Shaping an antibody Fv against a DUF771 protein from Lactobacillaceae

A loop tyrosine was the most distinctive residue of this site on a DUF771 domain-containing protein from Lactobacillaceae, and much of the starting antibody's heavy CDR-H2 gathered around it. All complexes described here were modelled, and every binding outcome is a prediction rather than a measurement.

Target sequence: MSVLLEILKSATPAERQEAAKMLKPYLTVEEKPQKPLRFLSTKEFKARLPRQKNEAWIRDVLLEREPILKQWVYGLHGGKGVKVRFDPAAVDWVLEHRHEIDWRG

Starting Fv: VH: QVQLQQPGAELVKPGASVKLSCKASGYDFENYKMNWVKQRPGQGLEWIGNIPPQIDMYHYNEKFKNKATLTVDTSSSTAYMQLSSLTSDDSAVYYCANSYGGIYYWGQGTLVTVSA VL: DIVMTQAAPSVPVTPGESVSISCRSSKSLLFTPNNHLLYWFLQRPGQSPQLLIYRASNRFSGVPDRFSGSGSGTAFTLRISRVEAEDVGVYYCLQLLQIPKTFGAGTKLELK

Predicted complex (target, then binder):
């Protein structure tokens, strides 16, 4: 690993392009998951947000302002005793769009 | 190799229920979502819902509310979809397809025929 | 619901020609920068769908390089250069941005 990094640091732009082309089949493809899916509780999701918001705000405000997030949220309408679970992809989306999200309230 | 095995056909009567199976192999079943898709003869594709095996909850297209129920059995790496109160509109091929961040591999489909 | 529109229900083509198949969405499919949740599938006669292109422009493993995807926002194109007989079938686009996941109606590729 360190030898590869040293070679890339000294490579010309042309050599870097060729190395990237050669490595492309071995790089992680976004369609192939790199690690197991581990769902988050609302508390764990809250802890990963770029703004401090309570759990009720997340469920009642965020998910209504950004309904795309609902595809990564399970149990939202499950009734008493059903814990809400978040796919970590929801965190990735929020972080990428944090400047477009209305955080008021 | 990823494989999703589905029975080829089911013949059922109107008003009955049927439980379709999709047995997965070649990947870590419980860590990825399973999708179900309907295709009526000569028609396009319609997403029914998906289920992550780690939690016994699923999402569904509202069109299939009270029609389709999704479950899994992680010990056998098998996803199930139950179709209830069958009518002729339910006659279709039903595919399972796994999610690797998108929809990736498909089963061969089960042809459900609802016949009086 | 995000409506996916494939305006051409069929496209006749001569073997060896190039063809483009269009797909439009009623809403932007942008997920992250340079990453649109738009997928292309081929369903050959009598077969299940198979993935061709994921996230608008990425060829899936084992898919010939004559298949390419392009587009952004709400407009997407699948291009097939040098069409072969085994390319006959129905091509579907699919959005995975929000529930319900929705397919286009399909475009049937037919050889003349």
């Amino acid at each position: 690993m360190s030898v590869l990094l040293e070679i890339l640091k000294s490579a010309t732009p042309a050599e870097r392009q060729e190395a990237a082309k050669m490595l492309k089949p071995y790089l992680t493809v976004e369609e192939k998951p790199q690690k197991p899916l581990r769902f988050l509780s609302t508390k764990e999701f809250k802890a990963r947000l770029p703004r401090q918001k309570n759990e009720a705000w997340i469920r009642d405000v965020l998910l209504e302002r950004e309904p795309i997030l609902k595809q990564w949220v399970y149990g939202l309408h499950g009734g008493k005793g059903v814990k809400v679970r978040f796919d970590p992809a929801a965190v990735d989306w929020v972080l990428e769009h944090r400047h477009e999200i209305d955080w008021r309230g | 190799q990823v494989q999703l095995q589905q029975p080829g056909a089911e013949l059922v009567k109107p008003g009955a229920s049927v439980k379709l199976s999709c047995k997965a192999s070649g990947y870590d079943f419980e860590n990825y979502k399973m999708n179900w898709v309907k295709q009526r003869p000569g028609q396009g594709l319609e997403w029914i819902g998906n289920i992550p095996p780690q939690i016994d909850m699923y999402h569904y297209n509202e069109k299939f509310k009270n029609k389709a129920t999704l479950t899994v059995d992680t010990s056998s790496s098998t996803a199930y979809m139950q179709l209830s109160s069958l009518t002729s509109d339910d006659s279709a091929v039903y595919y399972c397809a796994n999610s690797y961040g998108g929809i990736y591999y498909w089963g061969q489909g089960t042809l459900v025929t609802v016949s009086a | 619901d995000i409506v996916m529109t494939q305006a051409a229900p069929s496209v006749p083509v001569t073997p060896g020609e190039s063809v483009s198949i269009s797909c439009r969405s009623s809403k932007s499919l942008l997920f992250t920068p340079n990453n649109h949740l738009l997928y292309w599938f081929l369903q050959r006669p009598g077969q299940s769908p198979q993935l061709l292109i994921y996230r608008a422009s990425n060829r899936f493993s084992g898919v010939p390089d004559r298949f390419s995807g392009s587009g952004s926002g709400t407009a997407f194109t699948l291009r097939i250069s040098r069409v072969e007989a085994e390319d006959v079938g129905v091509y579907y686009c699919l959005q995975l941005l929000q529930i319900p996941k929705t397919f286009g109606a399909g475009t049937k590729l037919e050889l003349k």

Numbering is sequential along each chain, and residues belong to the target unless marked heavy or light. The tyrosine, Y74, touched heavy K33, N50, P52, I55, M57 and H59. The heavy chain also met the P33–F39 loop, while the light chain reached V29–E31 and the helical residues I68, Q71, W72, W93, E96 and H97. Each variant was built on the running best and compared with it.

Heavy Y100→W + light Y54→H made no difference to predicted complex formation. The tryptophan lay against P33 as the tyrosine had, and the histidine gave up V29 but hydrogen-bonded to E31. Hydrogen bonds were both gained and lost elsewhere, suggesting an even exchange.

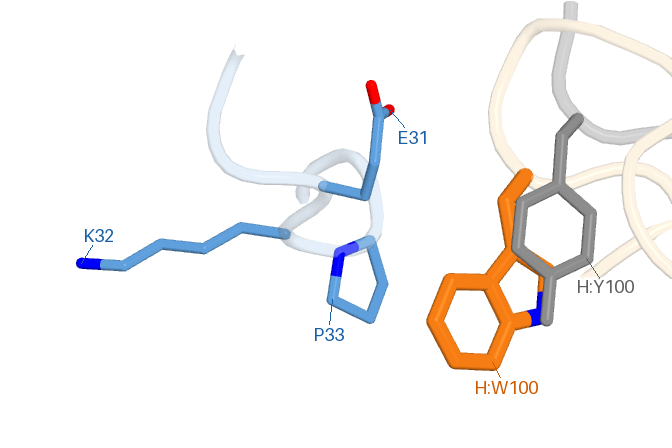
Heavy Y100→W beside target E31, K32 and P33, with the old side chain gray, the new one orange and the target blue. In every panel, a dashed line is a polar contact in that particular model; the text counts only contacts that most of the models share.

For the light Q98→E variant, predicted binding persisted unchanged. Either side chain only grazed Q71, so the added charge probably had little to act on.

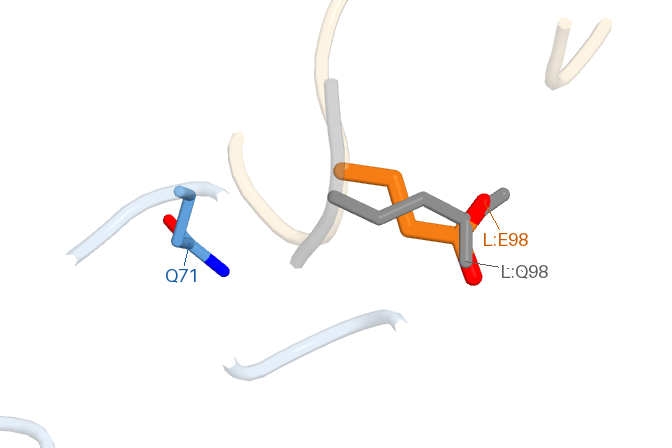
Light Q98→E beside target Q71.

With heavy Y100→Q + heavy Y104→W + light T32→S + light I99→L, the modelled complex seemed just as tightly bound. The pose shifted: heavy Q100 left P33, heavy W104 found no lasting partner, and light S32 loosened against E96, while light L99 kept Q71. These contacts did not explain why the prediction held.

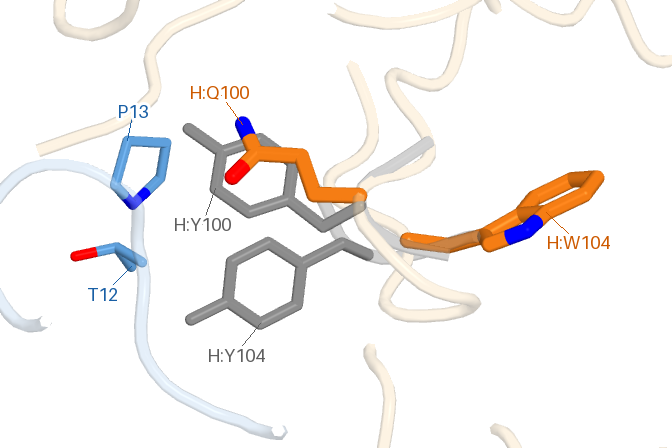
Heavy Y100→Q + heavy Y104→W with target T12 and P13, the old binder overlaid on the new pose.

Heavy P52→T + light F31→M + light T32→I + light Y39→F brought a large predicted loss. The original residues had met F39 and Y74, W72 and W93, E96, and E31, respectively. No reliable pose emerged, and the damage could not be assigned to one swap.

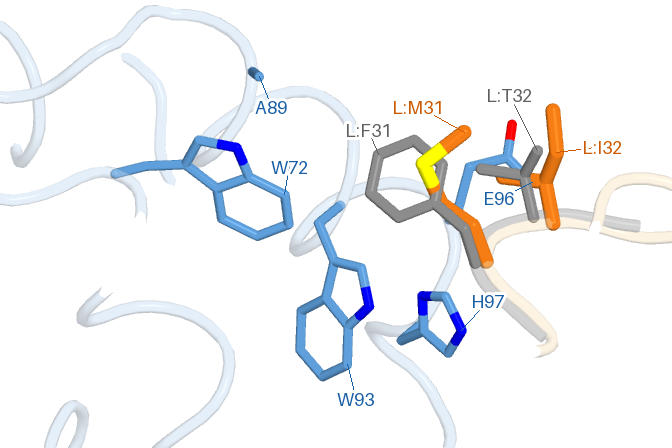
Light F31→M + light T32→I near target W72, W93 and E96, the variant overlaid on the earlier pose.

For heavy N31→M + heavy Q54→I, predicted binding deteriorated sharply. The asparagine had rested on P36, and the glutamine had touched F39 and hydrogen-bonded to the L37 backbone. The new pose was uncertain, but exposed loop backbone plausibly suited polar partners better than these hydrophobic ones.

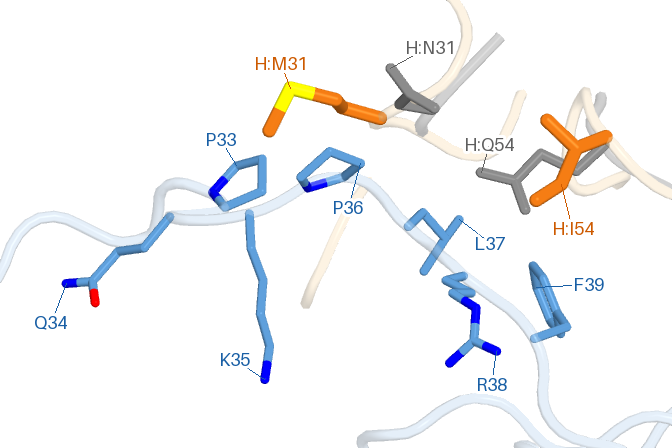
Heavy N31→M + heavy Q54→I along target P33–F39.

With heavy Y32→V, the modelled complex seemed more loosely bound. The tyrosine had lain against P33, whereas valine held no steady contact, and light Y54 also left V29. Aromatic rings stack well on proline, and valine was probably too short to substitute.

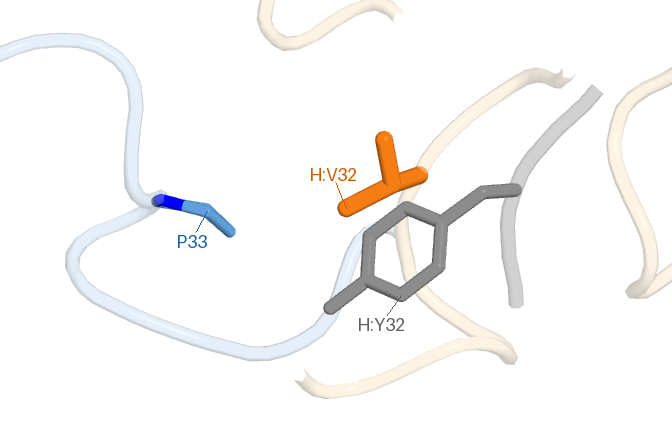
Heavy Y32→V beside target P33.

Light K101→Y produced no predicted change in complex formation. The tyrosine hydroxyl took over the lysine's hydrogen bond to Q71, suggesting that this role needed no charge. Heavy N50 and H59 lost bonds to Y74 and the K70 backbone without evident cost.

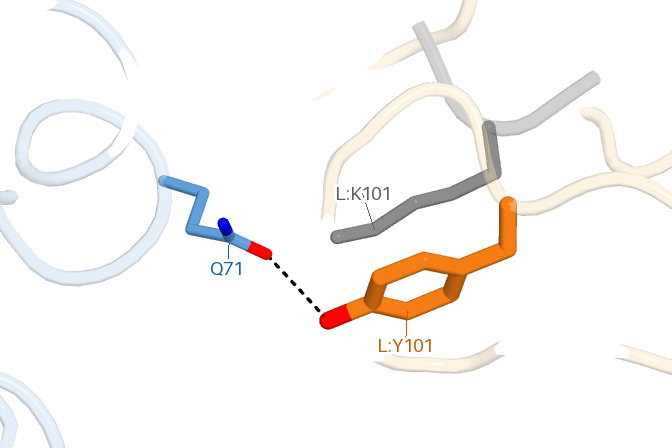
Light K101→Y beside target Q71.

For heavy Y100→R, predicted binding improved, and this became the running best. Tyrosine had simply leaned on P33, but arginine reached L37 and hydrogen-bonded to the K35 backbone. Its length and terminal donors apparently supplied an anchor that tyrosine, tryptophan and glutamine had not.

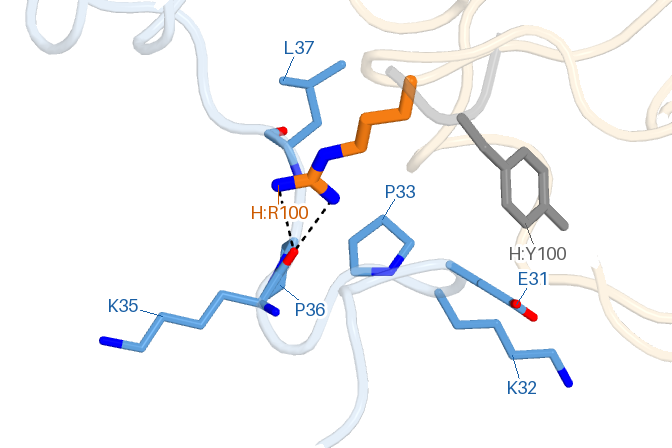
Heavy Y100→R along target E31–L37.

With heavy I55→V + heavy H59→G, the modelled complex seemed far more loosely bound. Valine retained Y74 and R85 but fell short of F39. Glycine surrendered the histidine's hydrogen bonds to the Q71 and V73 backbone and hardly met Y74. Both swaps thinned the surroundings of Y74, and either could have been responsible.

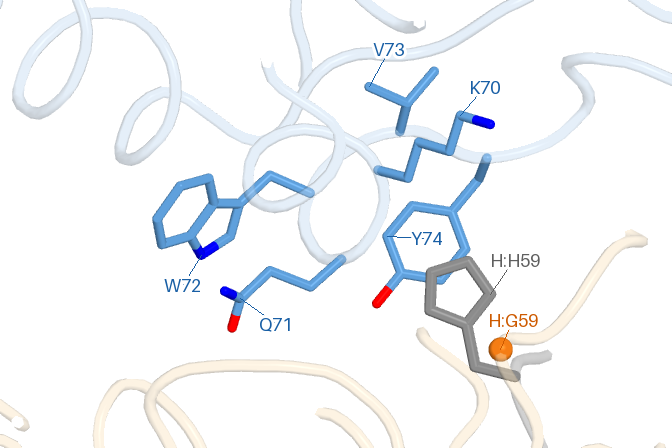
Heavy H59→G beside target K70–Y74.

Heavy Q54→I + heavy I55→H led to a large predicted loss. The glutamine's bond to the L37 backbone was no longer chemically possible, and a polar ring replaced the isoleucine that had fitted among F39, Y74 and R85. Without a dependable pose, the cause remained unresolved.

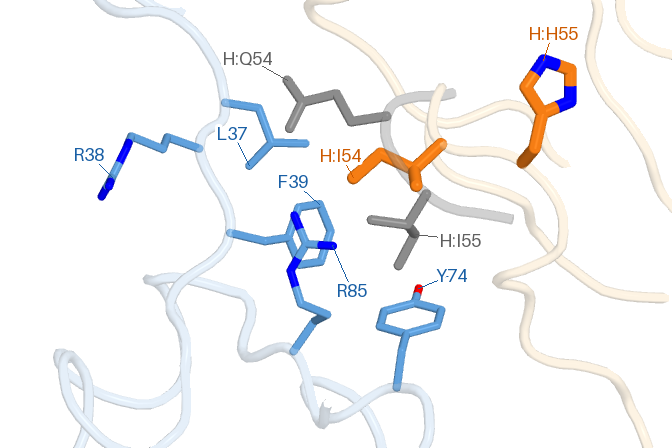
Heavy Q54→I + heavy I55→H near target L37, F39, Y74 and R85, the variant overlaid on the earlier pose.

For heavy N31→K + heavy I55→V, computed binding deteriorated greatly. Lysine only skimmed the loop where asparagine had touched P36 and bonded to the L37 backbone. Valine lost F39 and scarcely reached Y74 or R85. New bonds to E30 from heavy Y104 and light R55 evidently did not compensate.

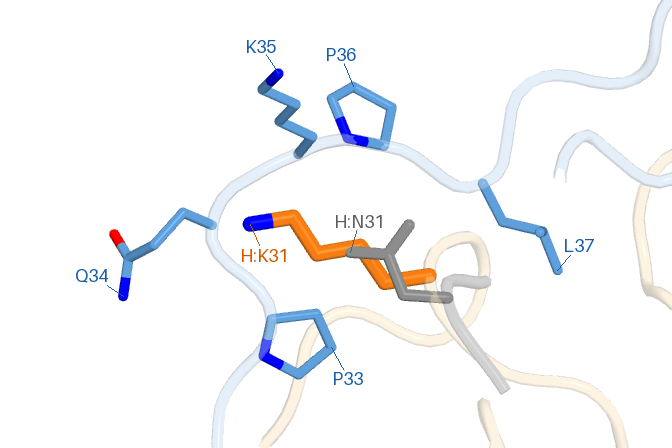
Heavy N31→K along target P33–L37.

With light I99→L, the modelled complex seemed as tightly bound as before. Both isomers rested against Q71, a contact apparently indifferent to branching.

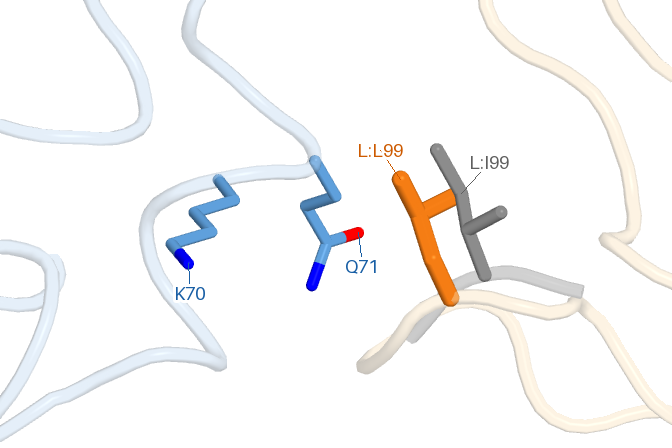
Light I99→L beside target K70 and Q71.

Heavy E30→T + heavy K33→Y gave a predicted gain and became the running best. Heavy position 30 only brushed L37 in either form. At heavy 33, a salt bridge to D87 gave way to a hydrogen bond, with the new ring against L37 and Y74. Heavy Y104 and Y105 also engaged E31 and K32. Combining a ring with a polar tip was the likelier benefit, although the tyrosine was never tested alone.

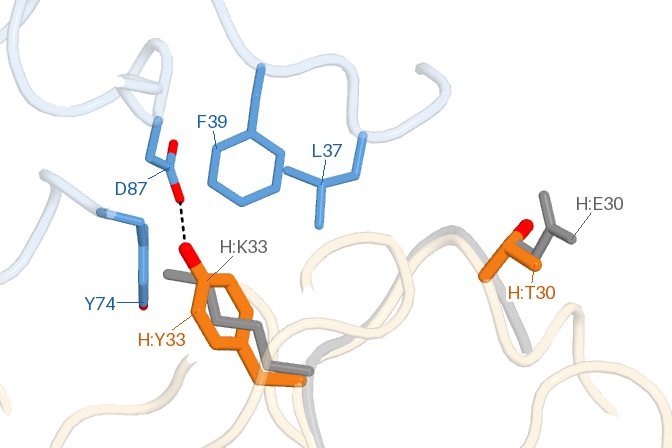
Heavy K33→Y + heavy E30→T near target L37, F39, Y74 and D87.

For heavy N31→G + light N58→R + light F60→R + light L96→Y, predicted binding stayed about level. Glycine gave up P36 and the L37 backbone bond, light R60 lost the phenylalanine's hold on E31 and K32, and the other swapped positions remained marginal. Light F31 gained A89 and light R55 a salt bridge to E31, perhaps offsetting the losses.

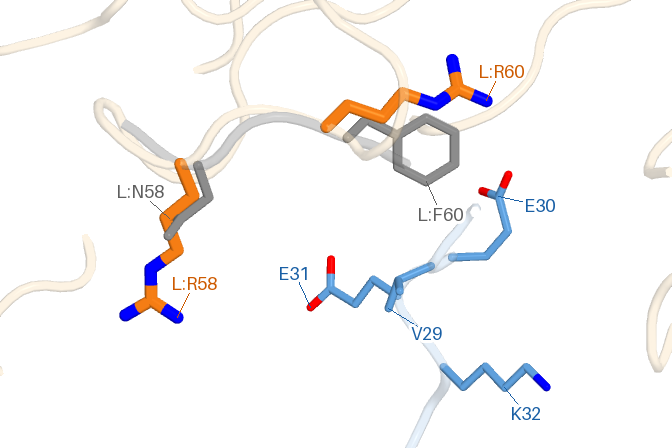
Light F60→R + light N58→R beside target V29–K32.

With heavy P52→F + light L97→Q, the modelled complex seemed much more loosely bound. Glutamine preserved the leucine's contacts with I68 and the Q71 backbone or side-chain region. Phenylalanine kept F39 but traded Y74 for L37, while heavy I55 lost Y74 and heavy Y33 lost L37. The bulky ring may have disturbed this cluster, though burying a polar glutamine could also have cost something.

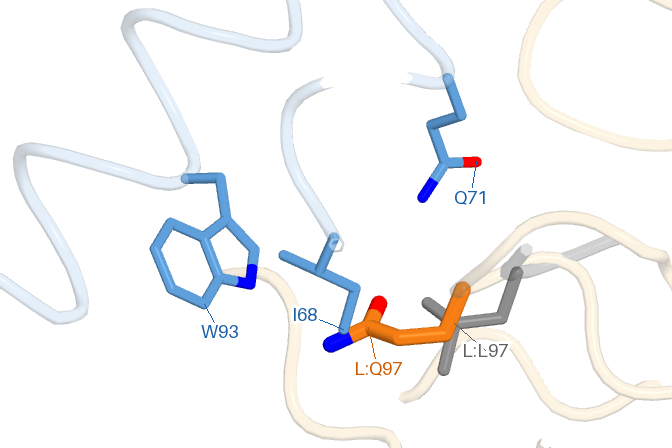
Light L97→Q near target I68, Q71 and W93.

Heavy R100→Y + light F31→Y + light L97→F + light Q98→E had no clear consequence for predicted complex formation. Heavy Y100 settled on E31, abandoning P33, L37 and the K35 bond. Light Y31 kept W72 and W93 and bonded through its backbone to H97, light F97 kept I68 and Q71, and light E98 stayed peripheral. New bonds, including heavy H59 to Y74, may have balanced the arginine's removal.

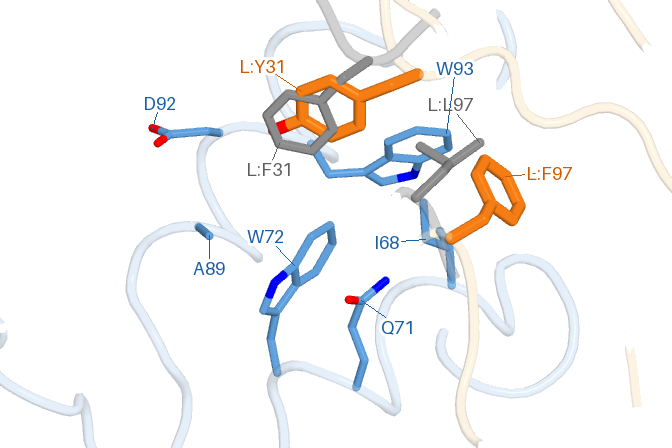
Light F31→Y + light L97→F near target I68, Q71, W72 and W93, alongside A89 and D92.

For heavy Y33→W + heavy I55→V + heavy Y105→E + light L97→A, predicted binding deteriorated severely. The swaps removed the hydroxyl that bonded to D87 and the ring that met K32, and shortened the side chains facing Y74 and I68. No trustworthy pose remained to separate their effects.

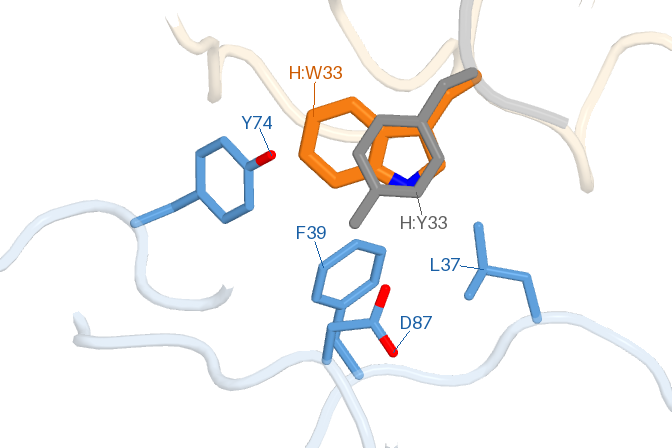
Heavy Y33→W near target L37, F39, Y74 and D87, the variant overlaid on the earlier pose.

With heavy Q54→E + heavy Y58→A + light F31→Y + light K101→Y, the modelled complex seemed more tightly bound, making this the running best. Glutamate moved the backbone hydrogen bond from L37 to F39 and lay against R38, whose positive charge may have favored it. Light Y31 added I68 and a backbone bond to H97, light Y101 kept the Q71 bond, and heavy 58 remained marginal. Heavy N50 and H59 gained bonds to Y74. No single swap could be credited.

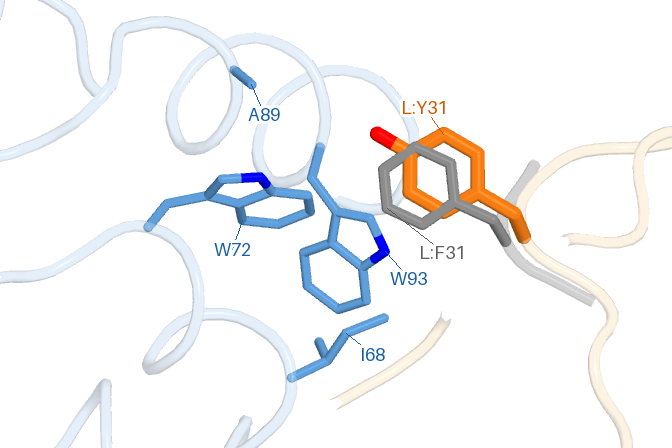
Light F31→Y near target I68, W72, A89 and W93, the old binder overlaid on the new pose.

This variant was the best overall, with a confidently modelled interface and far better predicted binding than the start. It carried heavy E30→T + K33→Y + Q54→E + Y58→A + Y100→R and light F31→Y + K101→Y.

Final Fv: VH: QVQLQQPGAELVKPGASVKLSCKASGYDFTNYYMNWVKQRPGQGLEWIGNIPPEIDMAHYNEKFKNKATLTVDTSSSTAYMQLSSLTSDDSAVYYCANSRGGIYYWGQGTLVTVSA VL: DIVMTQAAPSVPVTPGESVSISCRSSKSLLYTPNNHLLYWFLQRPGQSPQLLIYRASNRFSGVPDRFSGSGSGTAFTLRISRVEAEDVGVYYCLQLLQIPYTFGAGTKLELK

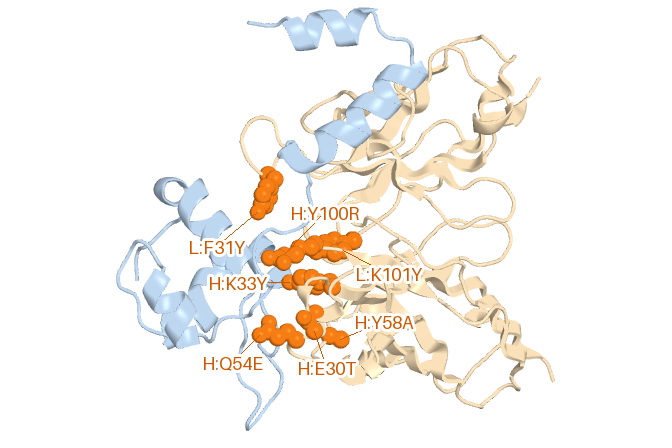
The final complex, with the target pale blue, the binder pale orange and side chains differing from the start as orange spheres.

The predictions favored a close fit around F39 and Y74, supplied by heavy Y33, P52, I55 and H59, with heavy Y33 also bonding to D87. Along the P33–F39 loop, they favored an aromatic at heavy 32 and polar partners for the backbone: arginine at heavy 100, and glutamate or glutamine at heavy 54. On the helices, they favored an aromatic at light 31 against W72 and W93, a sizeable hydrophobic residue at light 97 against I68, and a hydrogen-bonding side chain at light 101 for Q71. Light 98 and 99 tolerated conservative swaps. Valine at heavy 32 was disfavored on its own. Replacing heavy P52 or I55, or placing isoleucine at heavy 54, always accompanied large predicted losses and appeared best avoided, although those swaps were only examined in combination.